Engineer: The target is the chemotaxis protein CheY from Hymenobacteraceae: MNSKNTPILLVEDDPLDVENIRRAFKAQGMENKVYVASTGTMALDMLLGTSEEVLSPAPKIILLDLNLPGMGGLEVLQAIRANHALRSCSVFVMTSSHDEKDVLNAYDLNVAGYIVKPIQYGSYTETVATLNSFWELIELPN

The starting binder is an 85-residue minibinder: SDEELLEFIEERIENLEEAKEKIKKMKKNGMTPKQIRRISMFIFLQFLFILIAYWFLSPEAREEVREEMKEIREELKELFEEIAQ

In silico complex, binder last:
């Protein structure tokens, strides 16, 4: 299936980040339908739920923030990888820290890509420190 | 097609080059935390879209993208390190 037409599931609880991402898709002319799940439970309902809850057609691209309230992003990723029907989904992980990459490696969780999201802290120093780790974690896989 | 994906990626790289130049200009007058957060989010989104498009490229097409991305990544990193001082 052509990636141009696939629905995209964005799993992100911060409405400012959701709006930034939605706006960026629009600015880039991407016409894909972007569905948003603000919790891990909502994401799993949309991927694995009843016929009334589940997305149809299923998204082939999932943008997953690991820092979710309640059911964390790691639990969502584990559930996705445990389900054979979802094995073809490309999961791009957004994280706040380098340590979360090490956790993914320890659990042998395969992702399409991994990127650090800038954290909006209240201080200049914390904002800059986050950006420095940002550069260390952007790698294009082979 | 690889051609369409590479075109999309190149547009994102052009956006990153423009962001780089904007940071150089803004640094001269000092950057507020709000300005830093805005440009950082913009750069993050460009990398995110590149990463997604890159995933769908054939292995043969990926090498050149990696080299171009390495260069712009290093330049942006240096600029942000200067801001941190």
């Amino acid at each position: 299936m052509n990636s141009k037409n696939t629905p995209i599931l964005l799993v992100e609880d911060d409405p400012l980040d959701v709006e930034n991402i939605r706006r960026a898709f629009k600015a880039q002319g991407m016409e894909n339908k972007v569905y948003v799940a603000s919790t891990g439970t909502m994401a799993l309902d949309m991927l694995l739920g009843t016929s009334e809850e589940v997305l149809s057609p299923a998204p082939k691209i999932i943008l997953l923030d690991l820092n979710l309230p309640g059911m964390g992003g790691l639990e969502v990723l584990q559930a996705i990888r445990a389900n054979h029907a979802l094995r073809s989904c490309s999961v791009f992980v957004m994280t706040s820290s380098h340590d979360e990459k090490d956790v993914l490696n320890a659990y042998d969780l395969n992702v399409a890509g991994y990127i650090v999201k800038p954290i909006q802290y209240g201080s200049y120093t914390e904002t800059v420190a986050t950006l420095n780790s940002f550069w260390e974690l952007i790698e294009l896989p082979n | 097609s690889d051609e369409e994906l590479l075109e999309f990626i190149e547009e994102r790289i052009e956006n990153l080059e423009e962001a780089k130049e904007k940071i150089k200009k803004m640094k001269k007058n000092g950057m507020t935390p709000k300005q830093i957060r805005r440009i950082s989010m913009f750069i993050f989104l460009q990398f995110l879209f590149i990463l997604i498009a890159y995933w769908f490229l054939s292995p043969e097409a990926r090498e050149e993208v990696r080299e171009e991305m390495k260069e712009i990544r290093e330049e942006l990193k240096e600029l942000f390190e200067e801001i941190a001082q």

How does it sit?

Analyst: Its second helix lies across target strand residues F92, M94 and I115. Its first helix touches target Q28, and its third runs along target Y124 to W135. Every structure and binding effect here is computed, not measured. Each round is compared with the best design so far, the reference.

Engineer: Does F47L/L51F undermine the starting design?

Analyst: Yes, predicted binding falls, and no reliable pose emerges. In helix 2, F47 packed against target F134 and W135, and L51 against F92 and G113. Shrinking one and enlarging the other may spoil the fit.

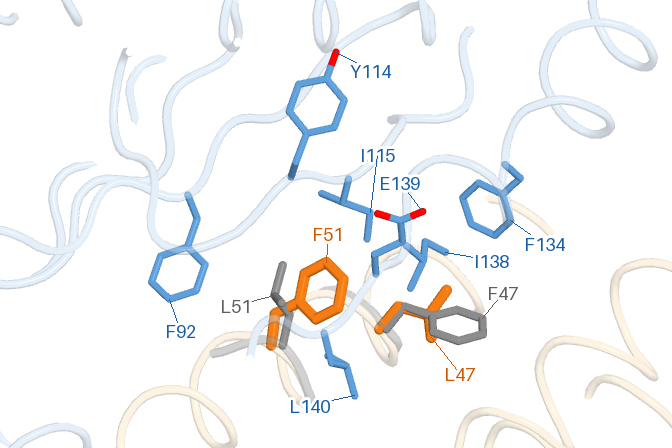
L51F and F47L near target F92, I115 and F134, with old side chains gray, new ones orange and target residues blue. Dashes in these pictures mark polar contacts in a single prediction; some don't hold up in repeat predictions, and the text doesn't count them.

Engineer: What happens to affinity with S40E/W55H/R73W/I83M?

Analyst: Predicted affinity rises sharply, making this the reference. E40 trades target P118 for hydrogen bonds to T127 and the G122 backbone. H55 keeps the bond to target S90. In helix 3, W73 adds target L131 to its W135 contact, while M83 stays on Y124 but loses a backbone bond. The swaps share the credit.

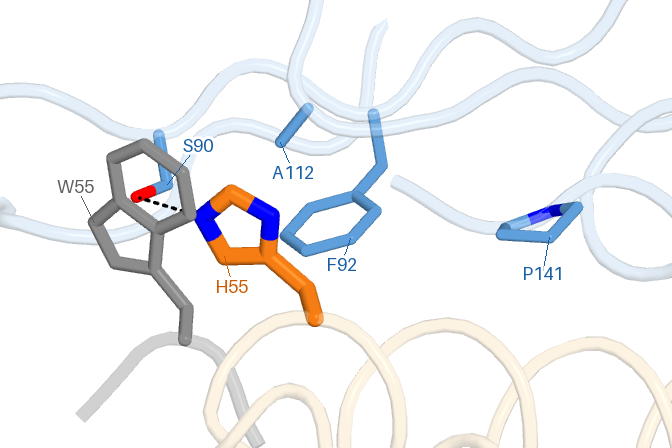
W55H beside target S90, F92 and A112.

Engineer: I only have budget for improvements. Does E81N qualify?

Analyst: No, predicted binding drops steeply. E81 in helix 3 rested on target V128, which the shorter asparagine hardly reaches. That small change doesn't explain so large a loss.

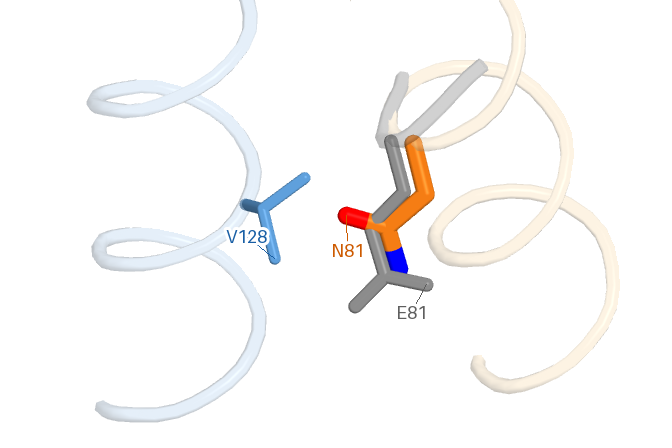
E81N beside target V128.

Engineer: Does I36M/F44Y/I52L/L76M weaken the reference?

Analyst: Yes, badly, in the prediction. Y44 leaves target M94 and V116 for T130 and F134, perhaps because its hydroxyl suits that greasy spot poorly. However, M36 also loses target G122, while L52 adds contacts and M76 keeps L131.

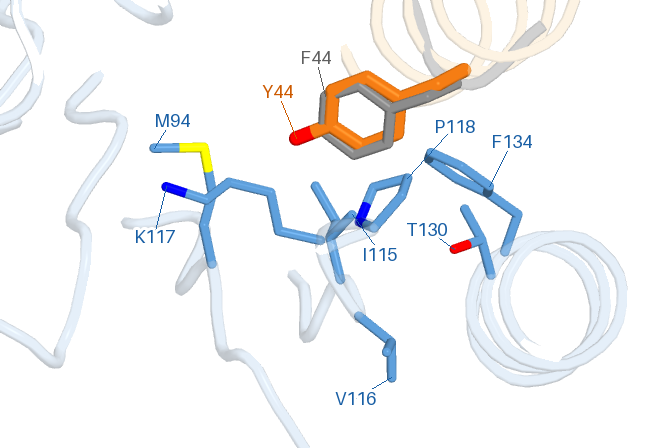
F44Y among target M94, V116, T130 and F134.

Engineer: What does H55W alone do?

Analyst: Computed affinity falls. Tryptophan still bonds to target S90, but binder F44 slips off target M94 and V116. The larger ring may shift the helix, suggesting histidine helped earlier.

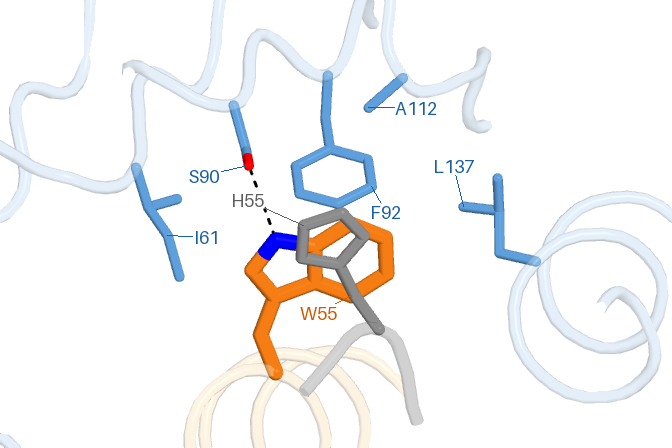
H55W beside target S90, F92 and A112.

Engineer: Is I36L/F56Y/F80L/M83W worth funding?

Analyst: No, expected binding is far weaker. Y56 exchanges packing on target I61 for a bond to S90, L36 loses G122, and L80 loses Y124. W83 bonds to target Y124, but the new polar contacts apparently don't compensate.

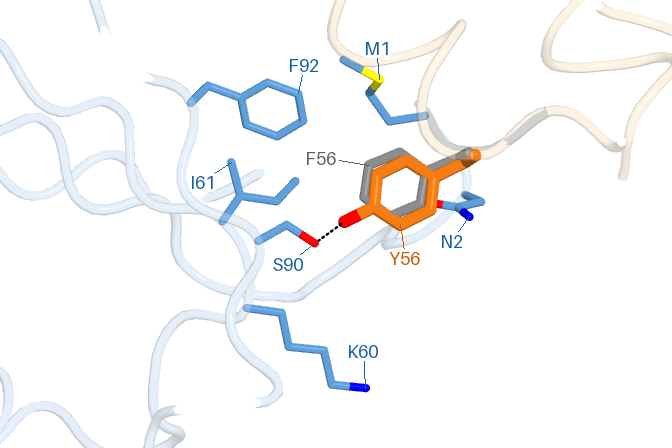
F56Y near target I61 and S90.

Engineer: Does L76I/E81K set us back?

Analyst: Yes, modelled binding declines. In helix 3, I76 loses leucine's contact with target L131, possibly through its different branching, and K81 moves from target V128 to N132.

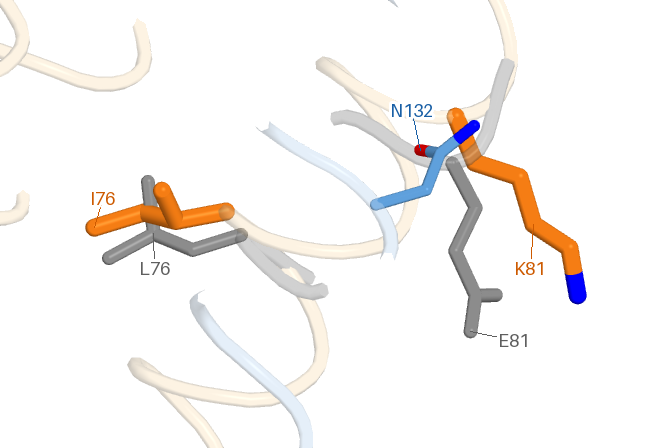
E81K and L76I near target N132, with the old binder laid onto the new pose.

Engineer: Where does I52V take affinity?

Analyst: Predicted affinity holds about steady, so the reference stays. Valine keeps the contact with target F92 and adds M1, so one carbon fewer seems tolerable.

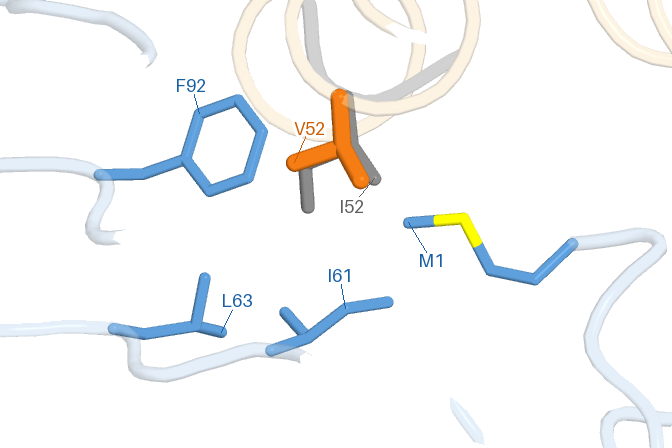
I52V near target M1 and F92.

Engineer: Does E11K/F49M earn a place in the budget?

Analyst: It does; predicted binding goes up, and it becomes the reference. M49 keeps target A24, F25 and Q28 and adds M30, perhaps because a flexible chain fits better there. Position 11 has no lasting contact either way, though its charge reversal could contribute.

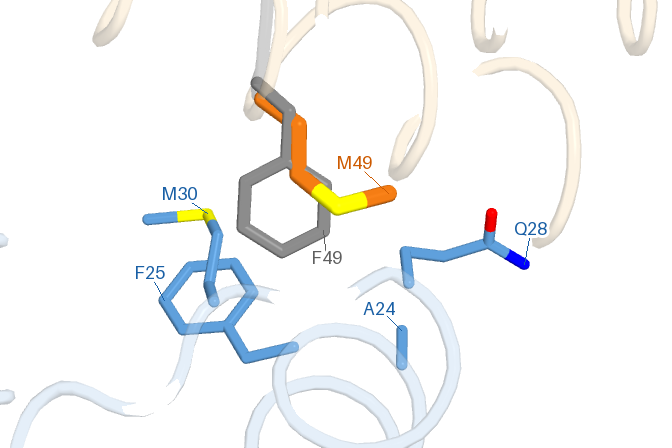
F49M against target A24, F25, Q28 and M30.

Engineer: Does L51A/I52S undercut that design?

Analyst: Yes, predicted binding collapses, with no dependable pose. L51 covered target F92, G113, I115, F134 and L137, while I52 met L63 and F92. Alanine and polar serine probably leave this hydrophobic patch unfilled.

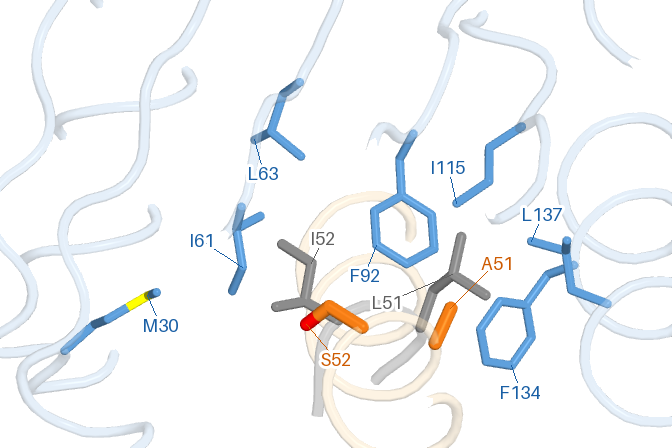
L51A and I52S near target L63, F92 and I115.

Engineer: How does affinity respond to M49L/K77V?

Analyst: It falls in the model. Branched L49 loses target A24 and M30, while V77 settles on L131. Binder E40 also loses its bond to target T127, so the cause is uncertain.

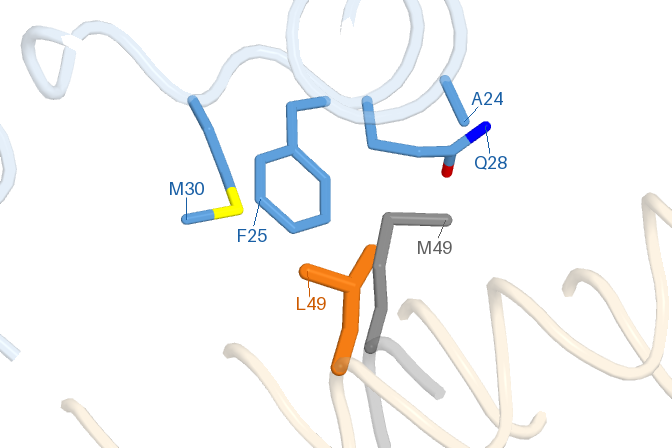
M49L beside target A24, F25, Q28 and M30.

Engineer: Should I spend on F44K?

Analyst: No, expected binding plunges and the pose becomes unreliable. F44 sat against target M94 and I115 through P118. Lysine removes the ring and probably forces a charge into largely nonpolar surroundings.

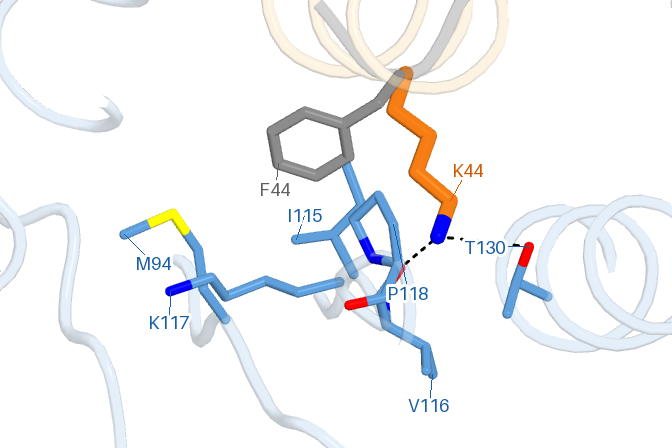
F44K near target M94, I115 and P118.

Engineer: Does E40D/F44L/I50F/Y54F compromise the reference?

Analyst: Yes, severely, by prediction. L44 loses target M94, I115 and V116. Shorter D40 still bonds to target T127 but not G122. F50 moves from target F134 to I138, and F54, lacking the hydroxyl, loses its bond to the I138 backbone. Any could contribute.

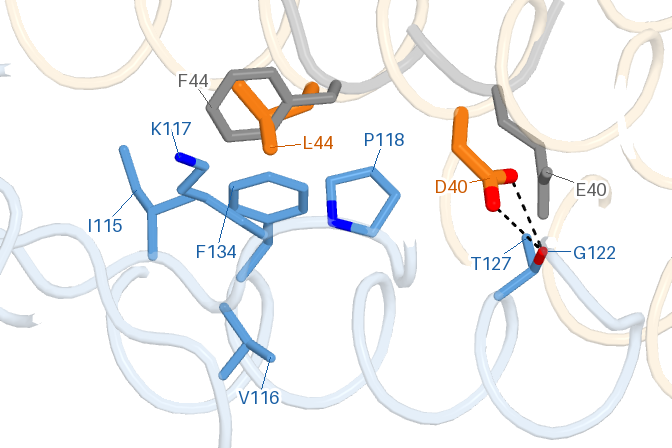
F44L and E40D near target I115, P118, G122 and T127.

Engineer: What happens with H55F?

Analyst: Predicted affinity falls. Phenylalanine cannot hydrogen-bond to target S90, and it leaves F92 and A112 for I61. Tryptophan kept that bond and also fared worse, so size may matter too: both larger rings coincide with binder F44 leaving target M94 and V116.

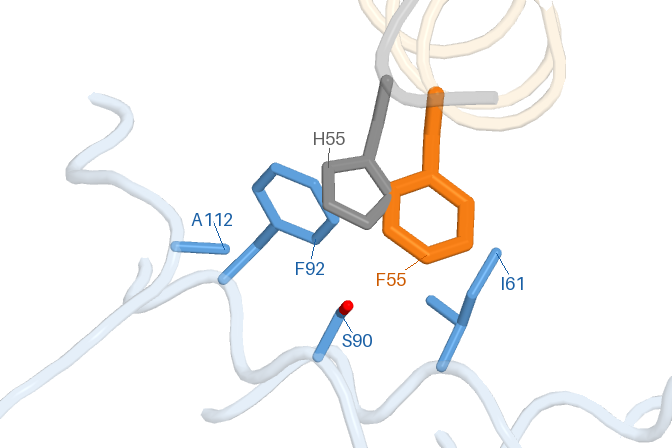
H55F among target I61, S90, F92 and A112.

Engineer: Does R12L qualify for the budget?

Analyst: Yes, computed binding goes up, giving a new reference. In helix 1, leucine drops arginine's hydrogen bond to target Q28 but keeps the packing. Meanwhile, binder R37 gains a bond to the target's Q120 backbone, so the benefit may be indirect.

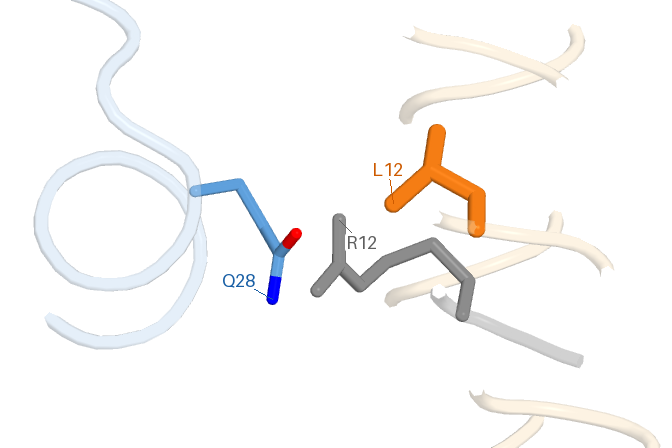
R12L beside target Q28.

Engineer: Does R37M/R62A/R66Q/K77S erode that gain?

Analyst: Yes, predicted binding weakens. M37 cannot make arginine's bonds to the target backbone at Q120 and G122, and A62 loses the one at N142. Q66 trades target L140 for a bond to the I138 backbone, and S77 leaves W135. The long basic side chains seem useful collectively.

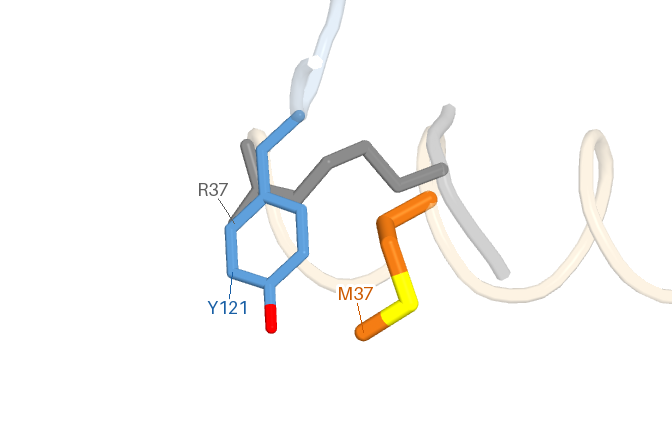
R37M beside target Y121, with the old binder laid onto the new pose.

Engineer: What does M41E/F56Y/F80Y/E81M do to affinity?

Analyst: Modelled affinity falls. E41 bonds to target N20 but loses P118 and approaches D17, whose negative charge probably repels it. Y56 keeps target I61, Y80 keeps L131 and W135, and M81 only grazes the target.

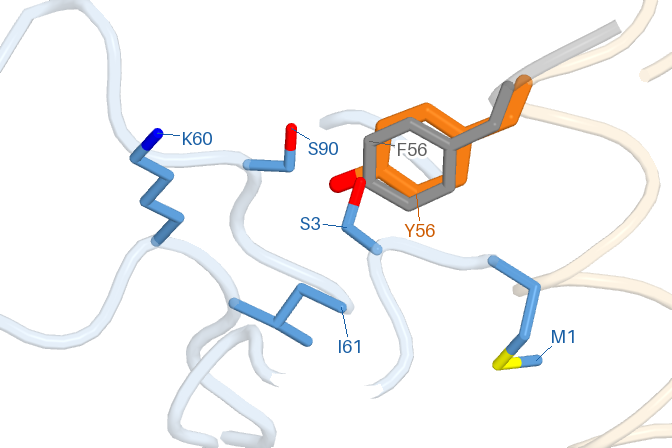
F56Y near target M1, S3 and I61.

Engineer: Would M49F/W73E justify the expense?

Analyst: No, expected binding goes down. F49 touches the same target residues as methionine. E73 bonds to target W135 but gives up tryptophan's packing on W135 and I138, a plausible but unproven cause.

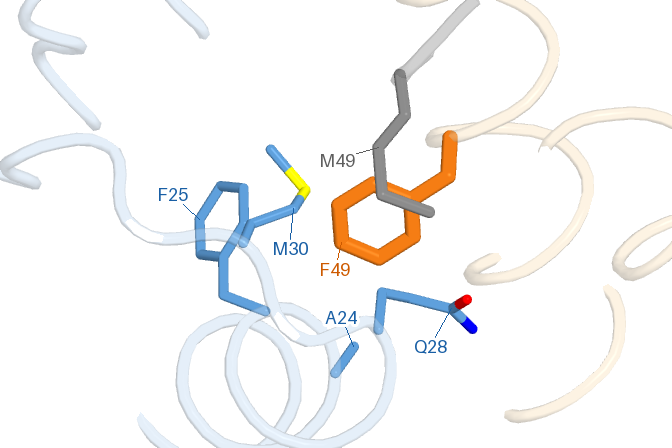
M49F against target A24, F25, Q28 and M30.

Engineer: Which design comes out best?

Analyst: The one carrying E11K/R12L/S40E/F49M/W55H/R73W/I83M. It has a confidently modelled interface and is predicted to bind far better than the start.

Its sequence is: SDEELLEFIEKLIENLEEAKEKIKKMKKNGMTPKQIRRIEMFIFLQFLMILIAYHFLSPEAREEVREEMKEIWEELKELFEEMAQ

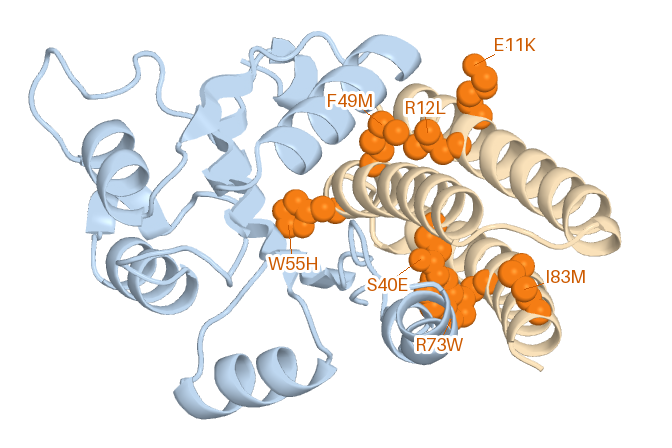
The final complex, with the target pale blue, the binder pale orange and side chains that differ from the start as orange spheres.

Engineer: So what does this target want?

Analyst: The predictions favor a hydrophobic face on binder helix 2: phenylalanine at 44 against target M94 and I115 through P118, and aliphatic side chains at 51 and 52 over target F92. Histidine is preferred at binder 55, bonding to target S90, and leucine at 12, beside target Q28.

From grouped swaps, the predictions more tentatively favor binder M49 against the target's A24 to M30 stretch, W73 and F80 on target W135, and R37 and R62 reaching backbone oxygens in target loops. Binder E40 arrived with a large predicted gain, though its hydrogen bonds are absent from the final model.

They argue against lysine at binder 44, stripping down 51 and 52 together, larger rings at 55, asparagine at 81 and, less certainly, an acid near target D17. An added hydrogen bond often fails to improve the prediction when packing is lost with it.